The target is the ribosomal silencing factor RsfS.

Target sequence: MTPDDLAARIAVAASDKKARDVVTVDLRGKTTIADFFVICEGDTDRQVRAIVDSIEESCRTAEVRPLSTTGLKDASWACLDYDSVIVHVFLPGERTFYDLEGLWNSVAAARAAVD

Starting minibinder: MSLEAKKKMVLKKNPEKVQAVIDDLIEDVGPVLVADGNYEYIKPVVKFLVQKLFGSKEKLTEEELEALTEVAIEEMKKEYQ

A model of the two together, with the target as the first chain:
């Protein structure tokens, strides 16, 4: 499965559990940590866990398993590392506070300025 | 524990990988993260990046992860402040 297809599958699985504001960030050419982030939020810790469960189940059906899953105990920032795609499922306040989407836009701008 | 002691601790684990992680953070995100200036804001983000860049084949203990995160932040500050 290509990184593009995996990110799209993950976004669908998150939406199936009513994840809010599902965003795919393209990191290719910007950093080597992954090809994509998929970022979304759940309104409660239970919904964050449900979103993670939906993603893991969908990927498992396609025989794709994460390298790691972290943050489920508190469920304020859960992270699934699928190597080429990293999934971030936040509570709303945590998503706004860390602003990973804004960070990588700023990194891209800074790298463009260094030529 | 002092930053020098923390740096020595993590370097004993894997000196080449530790330095590579620090260098990658300095080059890729240092200008952006240091310009923000908010250490409380950036520490969890740097911790995530350290864990991802260090990789899955060698495990960092929580203490080692925290130490490397703090060292990386200080090294970025030195480079850009």
């Amino acid at each position: 499965m290509t990184p593009d297809d995996l990110a799209a599958r993950i976004a669908v699985a998150a939406s199936d559990k009513k994840a809010r504001d599902v965003v795919t960030v393209d990191l290719r050419g910007k950093t080597t940590i992954a090809d994509f982030f998929v970022i979304c939020e759940g309104d409660t810790d239970r919904q964050v866990r449900a979103i993670v469960d939906s993603i893991e189940e969908s990927c498992r059906t396609a025989e794709v398993r994460p390298l790691s899953t972290t943050g489920l105990k508190d469920a304020s920032w859960a992270c699934l590392d699928y190597d080429s795609v990293i999934v971030h499922v936040f509570l709303p306040g945590e998503r706004t506070f860390y602003d990973l989407e804004g960070l990588w836009n700023s990194v891209a701008a800074a790298r463009a300025a260094v030529d | 524990m002092s930053l020098e002691a923390k740096k020595k601790m993590v370097l004993k684990k894997n000196p080449e990988k530790v330095q590579a992680v620090i260098d990658d953070l300095i080059e890729d995100v240092g200008p952006v993260l240091v310009a923000d200036g908010n250490y409380e804001y950036i520490k969890p983000v740097v911790k995530f990046l350290v864990q991802k860049l260090f990789g899955s084949k060698e495990k960092l203990t929580e203490e080692e992860l925290e130490a490397l995160t703090e060292v990386a932040i200080e090294e970025m500050k030195k480079e850009y402040q």

Every structure and outcome here reflects how a predictive model sees the interface, and none is a laboratory measurement.

The first candidate makes the swap D28Y in the binder's second helix. Its predicted affinity is lower than that of the starting design. D28 forms a salt bridge with target R111, which a neutral tyrosine cannot do, and the variant cannot be placed reliably on the target. The starting sequence remains the working design.

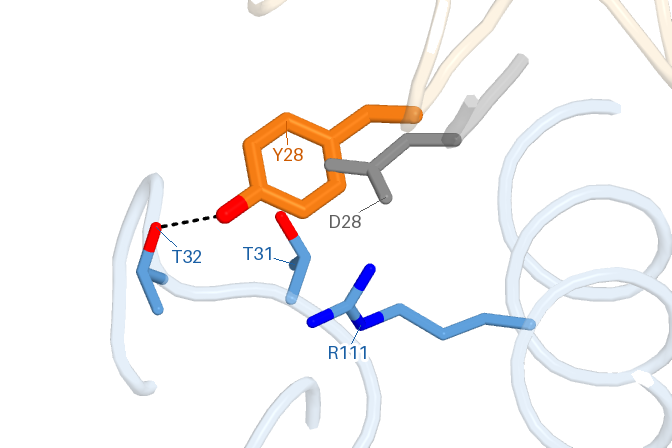
D28Y is shown with the old side chain in gray, the new one in orange, and target T31, T32 and R111 in blue. Each close-up shows one of several predicted models, with close polar atoms joined by dashes; the text goes by what most predictions agree on, which may be fewer bonds.

Per the model, Y41R, in the binder's third helix, probably enhances recognition of the target greatly. The tyrosine rests against target F97 and Y98, whereas the arginine keeps only F97. Elsewhere, binder D28 gains a hydrogen bond to target T31, and binder L33 and V45 meet target L103 and W104, respectively. The benefit may therefore come from better seating of both helices. This candidate becomes the working design.

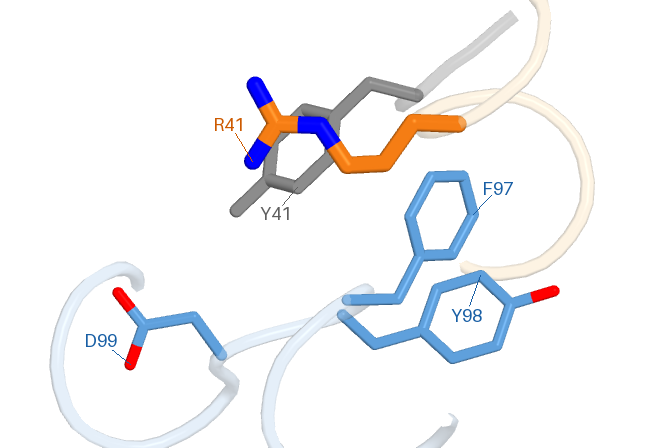
Y41R is shown with target F97, Y98 and D99.

Here's what R41N with F48L does to this binder: it sharply lowers predicted affinity. Beforehand, R41 touches target F97, and F48 fills a largely hydrophobic pocket of target F37, W77, C79, I86 and H88. Afterward there is no dependable pose to inspect, and the blame cannot be divided between the swaps.

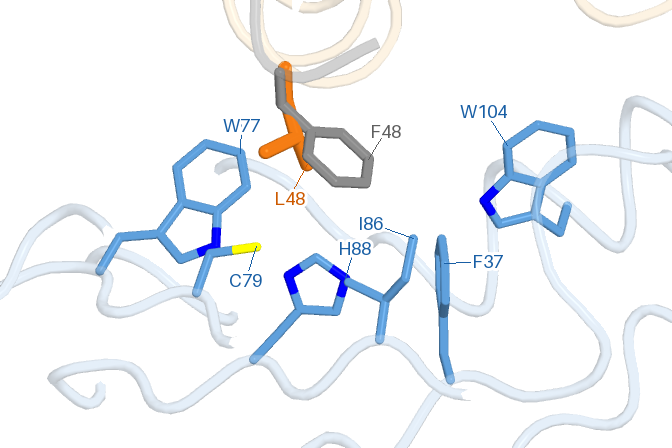
F48L is shown with target F37, W77, C79, I86 and H88.

The K52R variant's computed affinity appears far lower than the working design's. Lysine lies against target I33 and I86 and forms salt bridges with target D81 and D83. Arginine preserves these and adds a hydrogen bond to the I33 backbone, although binder V45 loses target W104. The contacts do not readily explain so large a drop.

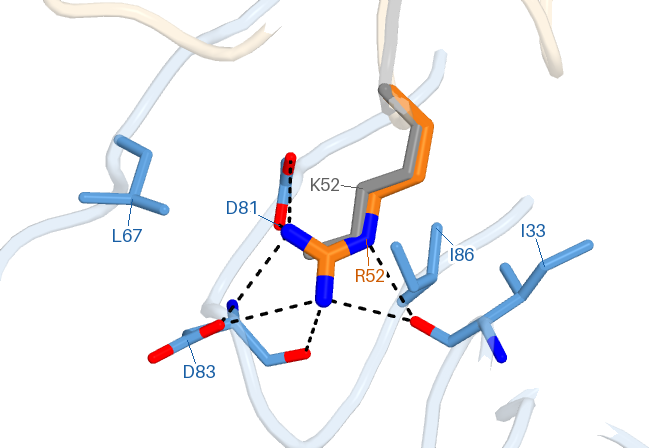
K52R is shown with target I33, D81, D83 and I86.

According to the model, R41P probably impairs recognition severely. The arginine leans on target F97, while the proline variant has no trustworthy placement. Proline lacks a backbone NH and restricts backbone geometry, so it may disturb the helix as well as remove a useful side chain.

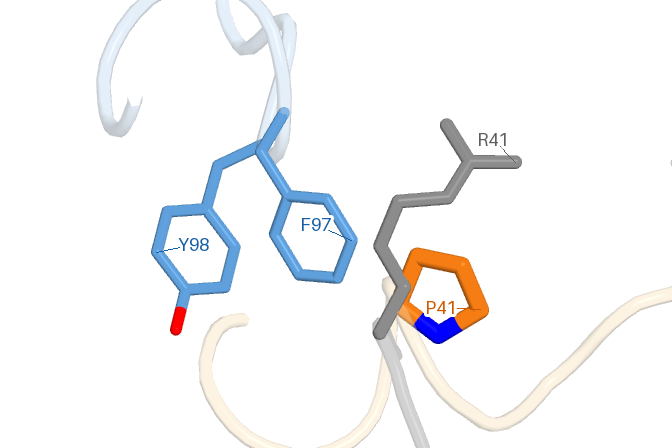
R41P is shown beside target F97 and Y98.

Here's what P44A and L49V do together: they lower modelled affinity. Alanine keeps proline's contact with target Y98, but valine, shorter than leucine, holds target W104 and gives up I33. New contacts elsewhere, including binder N38 against target F97, do not compensate. Lost reach at position 49 is a plausible cause, though the pair does not isolate it.

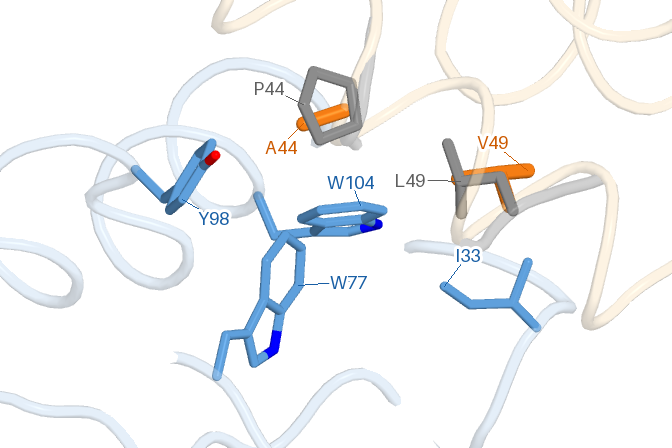
P44A and L49V are shown with target I33, W77, Y98 and W104.

With D28L and F48Q, predicted affinity seems to fall far below the working design's. L28 trades the hydrogen bond to target T31 and the salt bridge to R111 for packing against I33 and R111. Q48 retains only W77 of the target pocket, the binder shifts, and its V45 leaves target W104. A polar amide is probably a poor substitute for a buried ring.

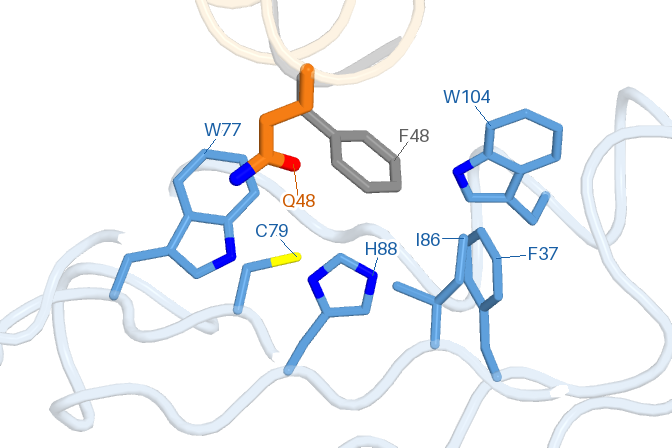
F48Q is shown with target F37, W77, C79, I86 and H88.

Per the model, D28M probably impairs recognition. Methionine settles against target I33 and W104 in place of aspartate's polar links to T31 and R111, and binder V45 moves from target W104 to Y98. Together with the tyrosine result, this suggests that added bulk does not repay the loss of the carboxylate.

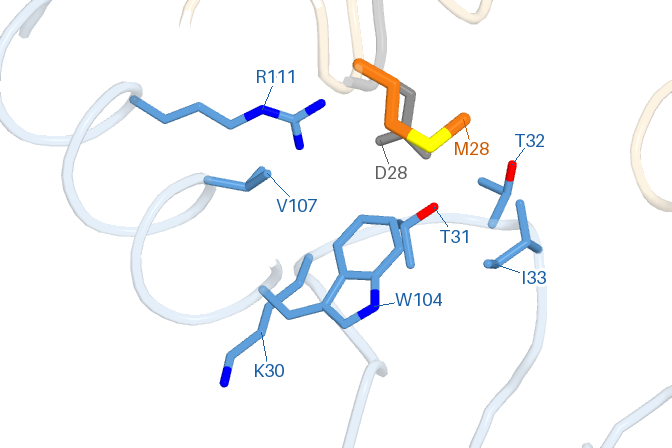
D28M is shown with target T31, I33, W104 and R111.

Here's what L33F with P44D does: it raises predicted affinity. Where leucine touches target L103, phenylalanine reaches W104 as well. Aspartate preserves proline's packing against target Y98 and adds a hydrogen bond to it. Binder R41 also gains a hydrogen bond to the Y98 backbone, and binder I42 meets target L103. Either swap could be responsible, and both enter the working design alongside Y41R.

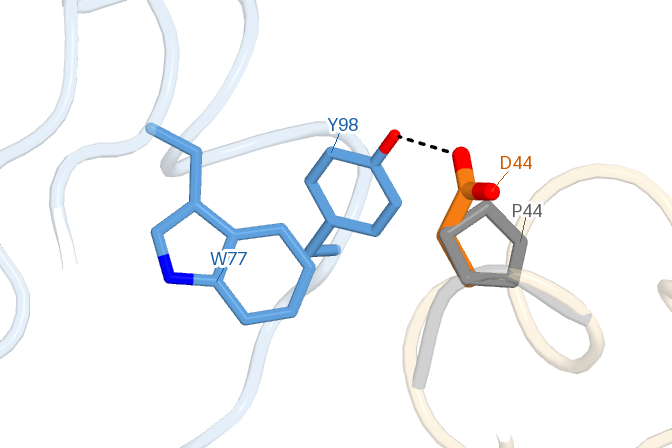
P44D is shown beside target W77 and Y98.

The candidate carrying D44I and L49I has, seemingly, far lower computed affinity than this new working design. Isoleucine cannot reproduce D44's side-chain hydrogen bond to target Y98, and its branching near the backbone may fit target I33 and W104 less well than L49 does. Without a reliable pose, both ideas remain conjecture.

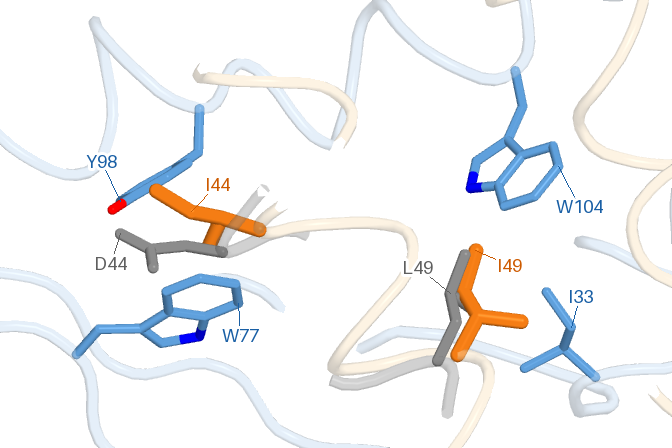
D44I and L49I are shown with target I33, W77, Y98 and W104.

In the model's view, N38L, in a binder loop, probably weakens recognition a great deal. Asparagine has no lasting target contact. Leucine reaches target F97, but binder I42 loses target L103. The asparagine may help shape the loop, a reminder that a residue can matter without touching the target.

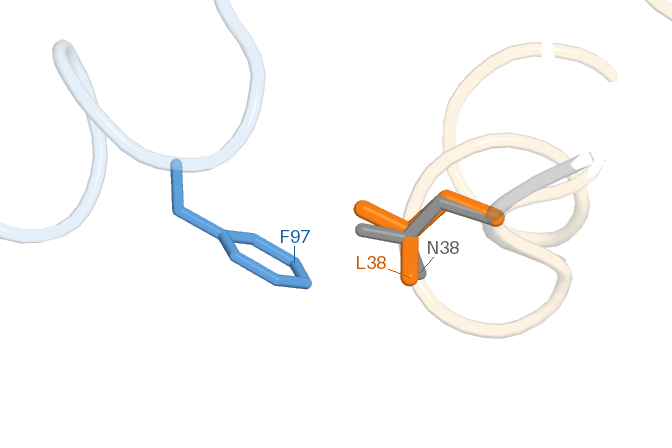
N38L is shown beside target F97.

Here's what Q81S does to this binder: it leaves expected affinity about unchanged. Neither glutamine nor serine engages the target consistently from the binder's C-terminus, which probably explains the indifference. The working design keeps Q81.

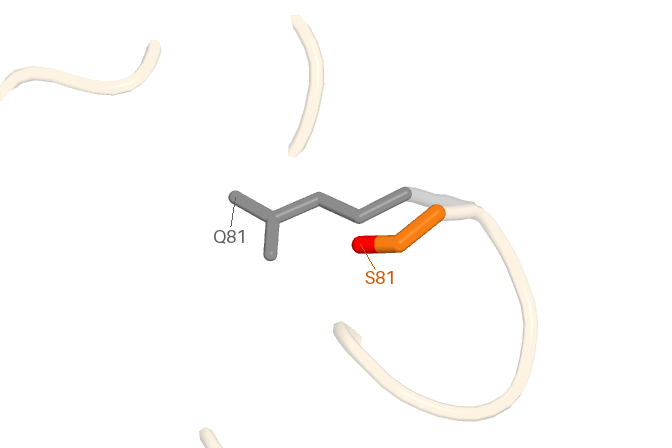
Q81S is shown with no target residue near enough to draw.

Combining D28A and R41K appears to give lower predicted affinity than the working design has. Alanine loses the hydrogen bond to target T31 and only grazes V107. Lysine still meets target F97 and Y98, but lacks arginine's contact with L103 and its hydrogen bond to the Y98 backbone. Binder I42 loses L103 too. Either swap could account for the decline.

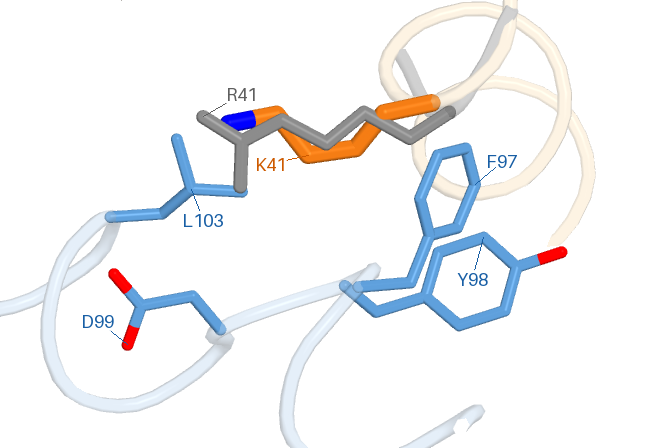
R41K is shown with target F97, Y98, D99 and L103.

Per the model, F48L with L49Y probably impairs recognition greatly. L48 touches only W77 of the target pocket, while Y49 keeps target I33 and W104 and adds F37. Binder D28 gains hydrogen bonds to target T32, but binder I42 and V45 both lose target L103. An underfilled pocket is a reasonable suspect, as is crowding by the tyrosine.

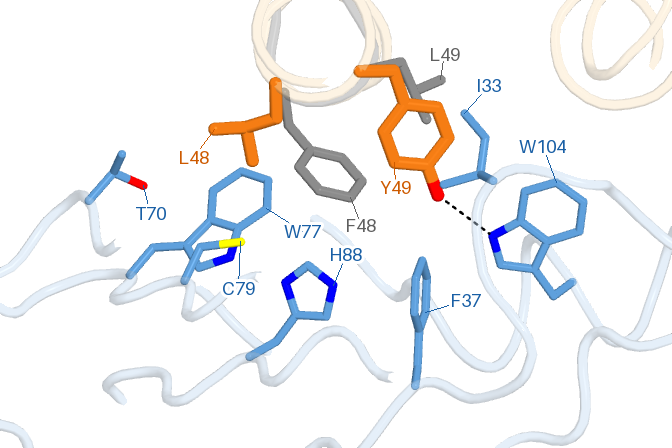
F48L and L49Y are shown with target I33, F37, W77, C79, H88 and W104.

Here's what I42F and F48T do together: they cut modelled affinity steeply. Phenylalanine fails to keep isoleucine's hold on target L103, and the small, polar threonine reaches only W77 in the target pocket. Binder F33 also comes away from target L103 and W104, so packing suffers on both helices.

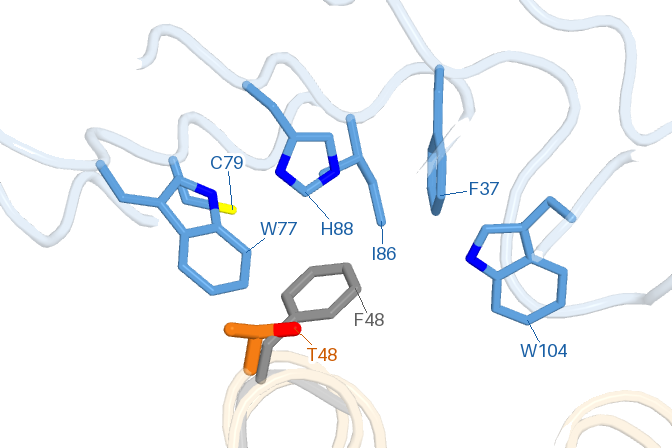
F48T is shown with target F37, W77, C79, I86 and H88.

Seemingly, the R41F variant's predicted affinity is far below the working design's. Arginine lies along target F97, Y98 and L103 and hydrogen bonds to the Y98 backbone, whereas the variant finds no convincing pose. Since tyrosine also fares much worse than arginine, this site may prefer a long, flexible hydrogen-bond donor to a ring.

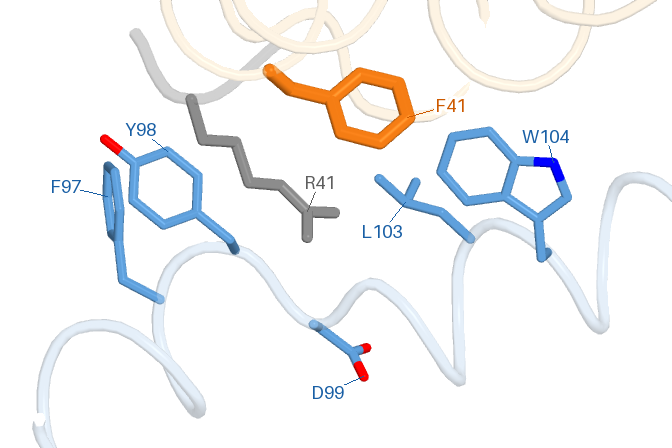
R41F is laid onto the earlier design's pose, with target F97, Y98, D99, L103 and W104.

The model indicates that I42F alone probably harms recognition severely. Again position 42 loses target L103 and finds no stable replacement, and binder F33 loses target W104. This swap is thus damaging even with F48 intact, perhaps because the ring is too bulky for isoleucine's place. The earlier pairing therefore says little about F48T itself.

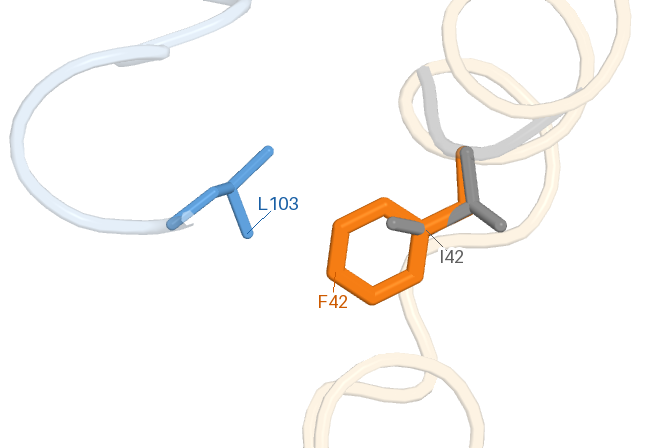
I42F is shown beside target L103.

Here's what D28E does: it keeps predicted affinity about the same. Glutamate preserves aspartate's hydrogen bond to target T31 and adds one to T32, along with a salt bridge to R111. The additions bring no clear benefit, suggesting that either acid serves, and D28 stays.

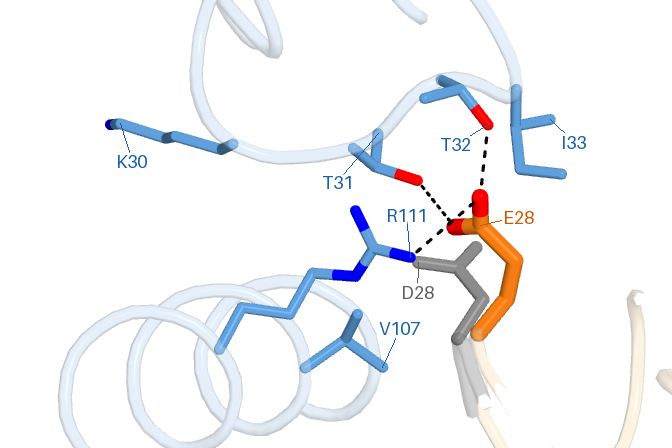
D28E is shown with target T31, T32 and R111.

The best design overall carries Y41R, L33F and P44D. It is predicted to bind far better than the starting design, with a confidently modelled interface.

Final sequence: MSLEAKKKMVLKKNPEKVQAVIDDLIEDVGPVFVADGNYERIKDVVKFLVQKLFGSKEKLTEEELEALTEVAIEEMKKEYQ

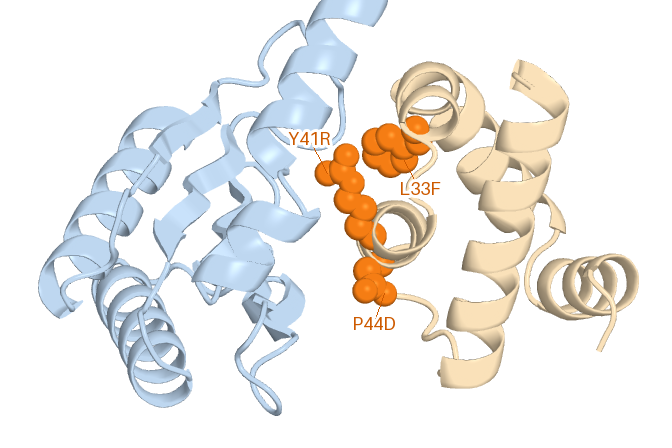
The final complex is shown with the target in pale blue, the binder in pale orange, and the side chains from Y41R, L33F and P44D as orange spheres.

Against RsfS, the predictions favor a hydrophobic core edged by specific polar contacts. On the binder's third helix, they favor phenylalanine at 48 for the pocket of target F37, W77, C79, I86 and H88, and leucine at 49 for target I33 and W104, though both positions change only in paired swaps. Binder I42 and V45 supply aliphatic packing around target L103. From the second helix, binder F33 covers target L103 and W104, and binder V32 meets target S106 and V107.

Around that core, the predictions favor arginine at binder position 41 for target F97 and Y98, lysine at 52 for target D81 and D83, and an acid at 28 near target T31. Aspartate at 44 hydrogen bonds to target Y98, though its benefit cannot be separated from that of F33. In the binder, they argue against rings at 41 and 42, methionine or tyrosine at 28, leucine at 38, arginine at 52 despite its conserved charge, and probably smaller side chains at 48.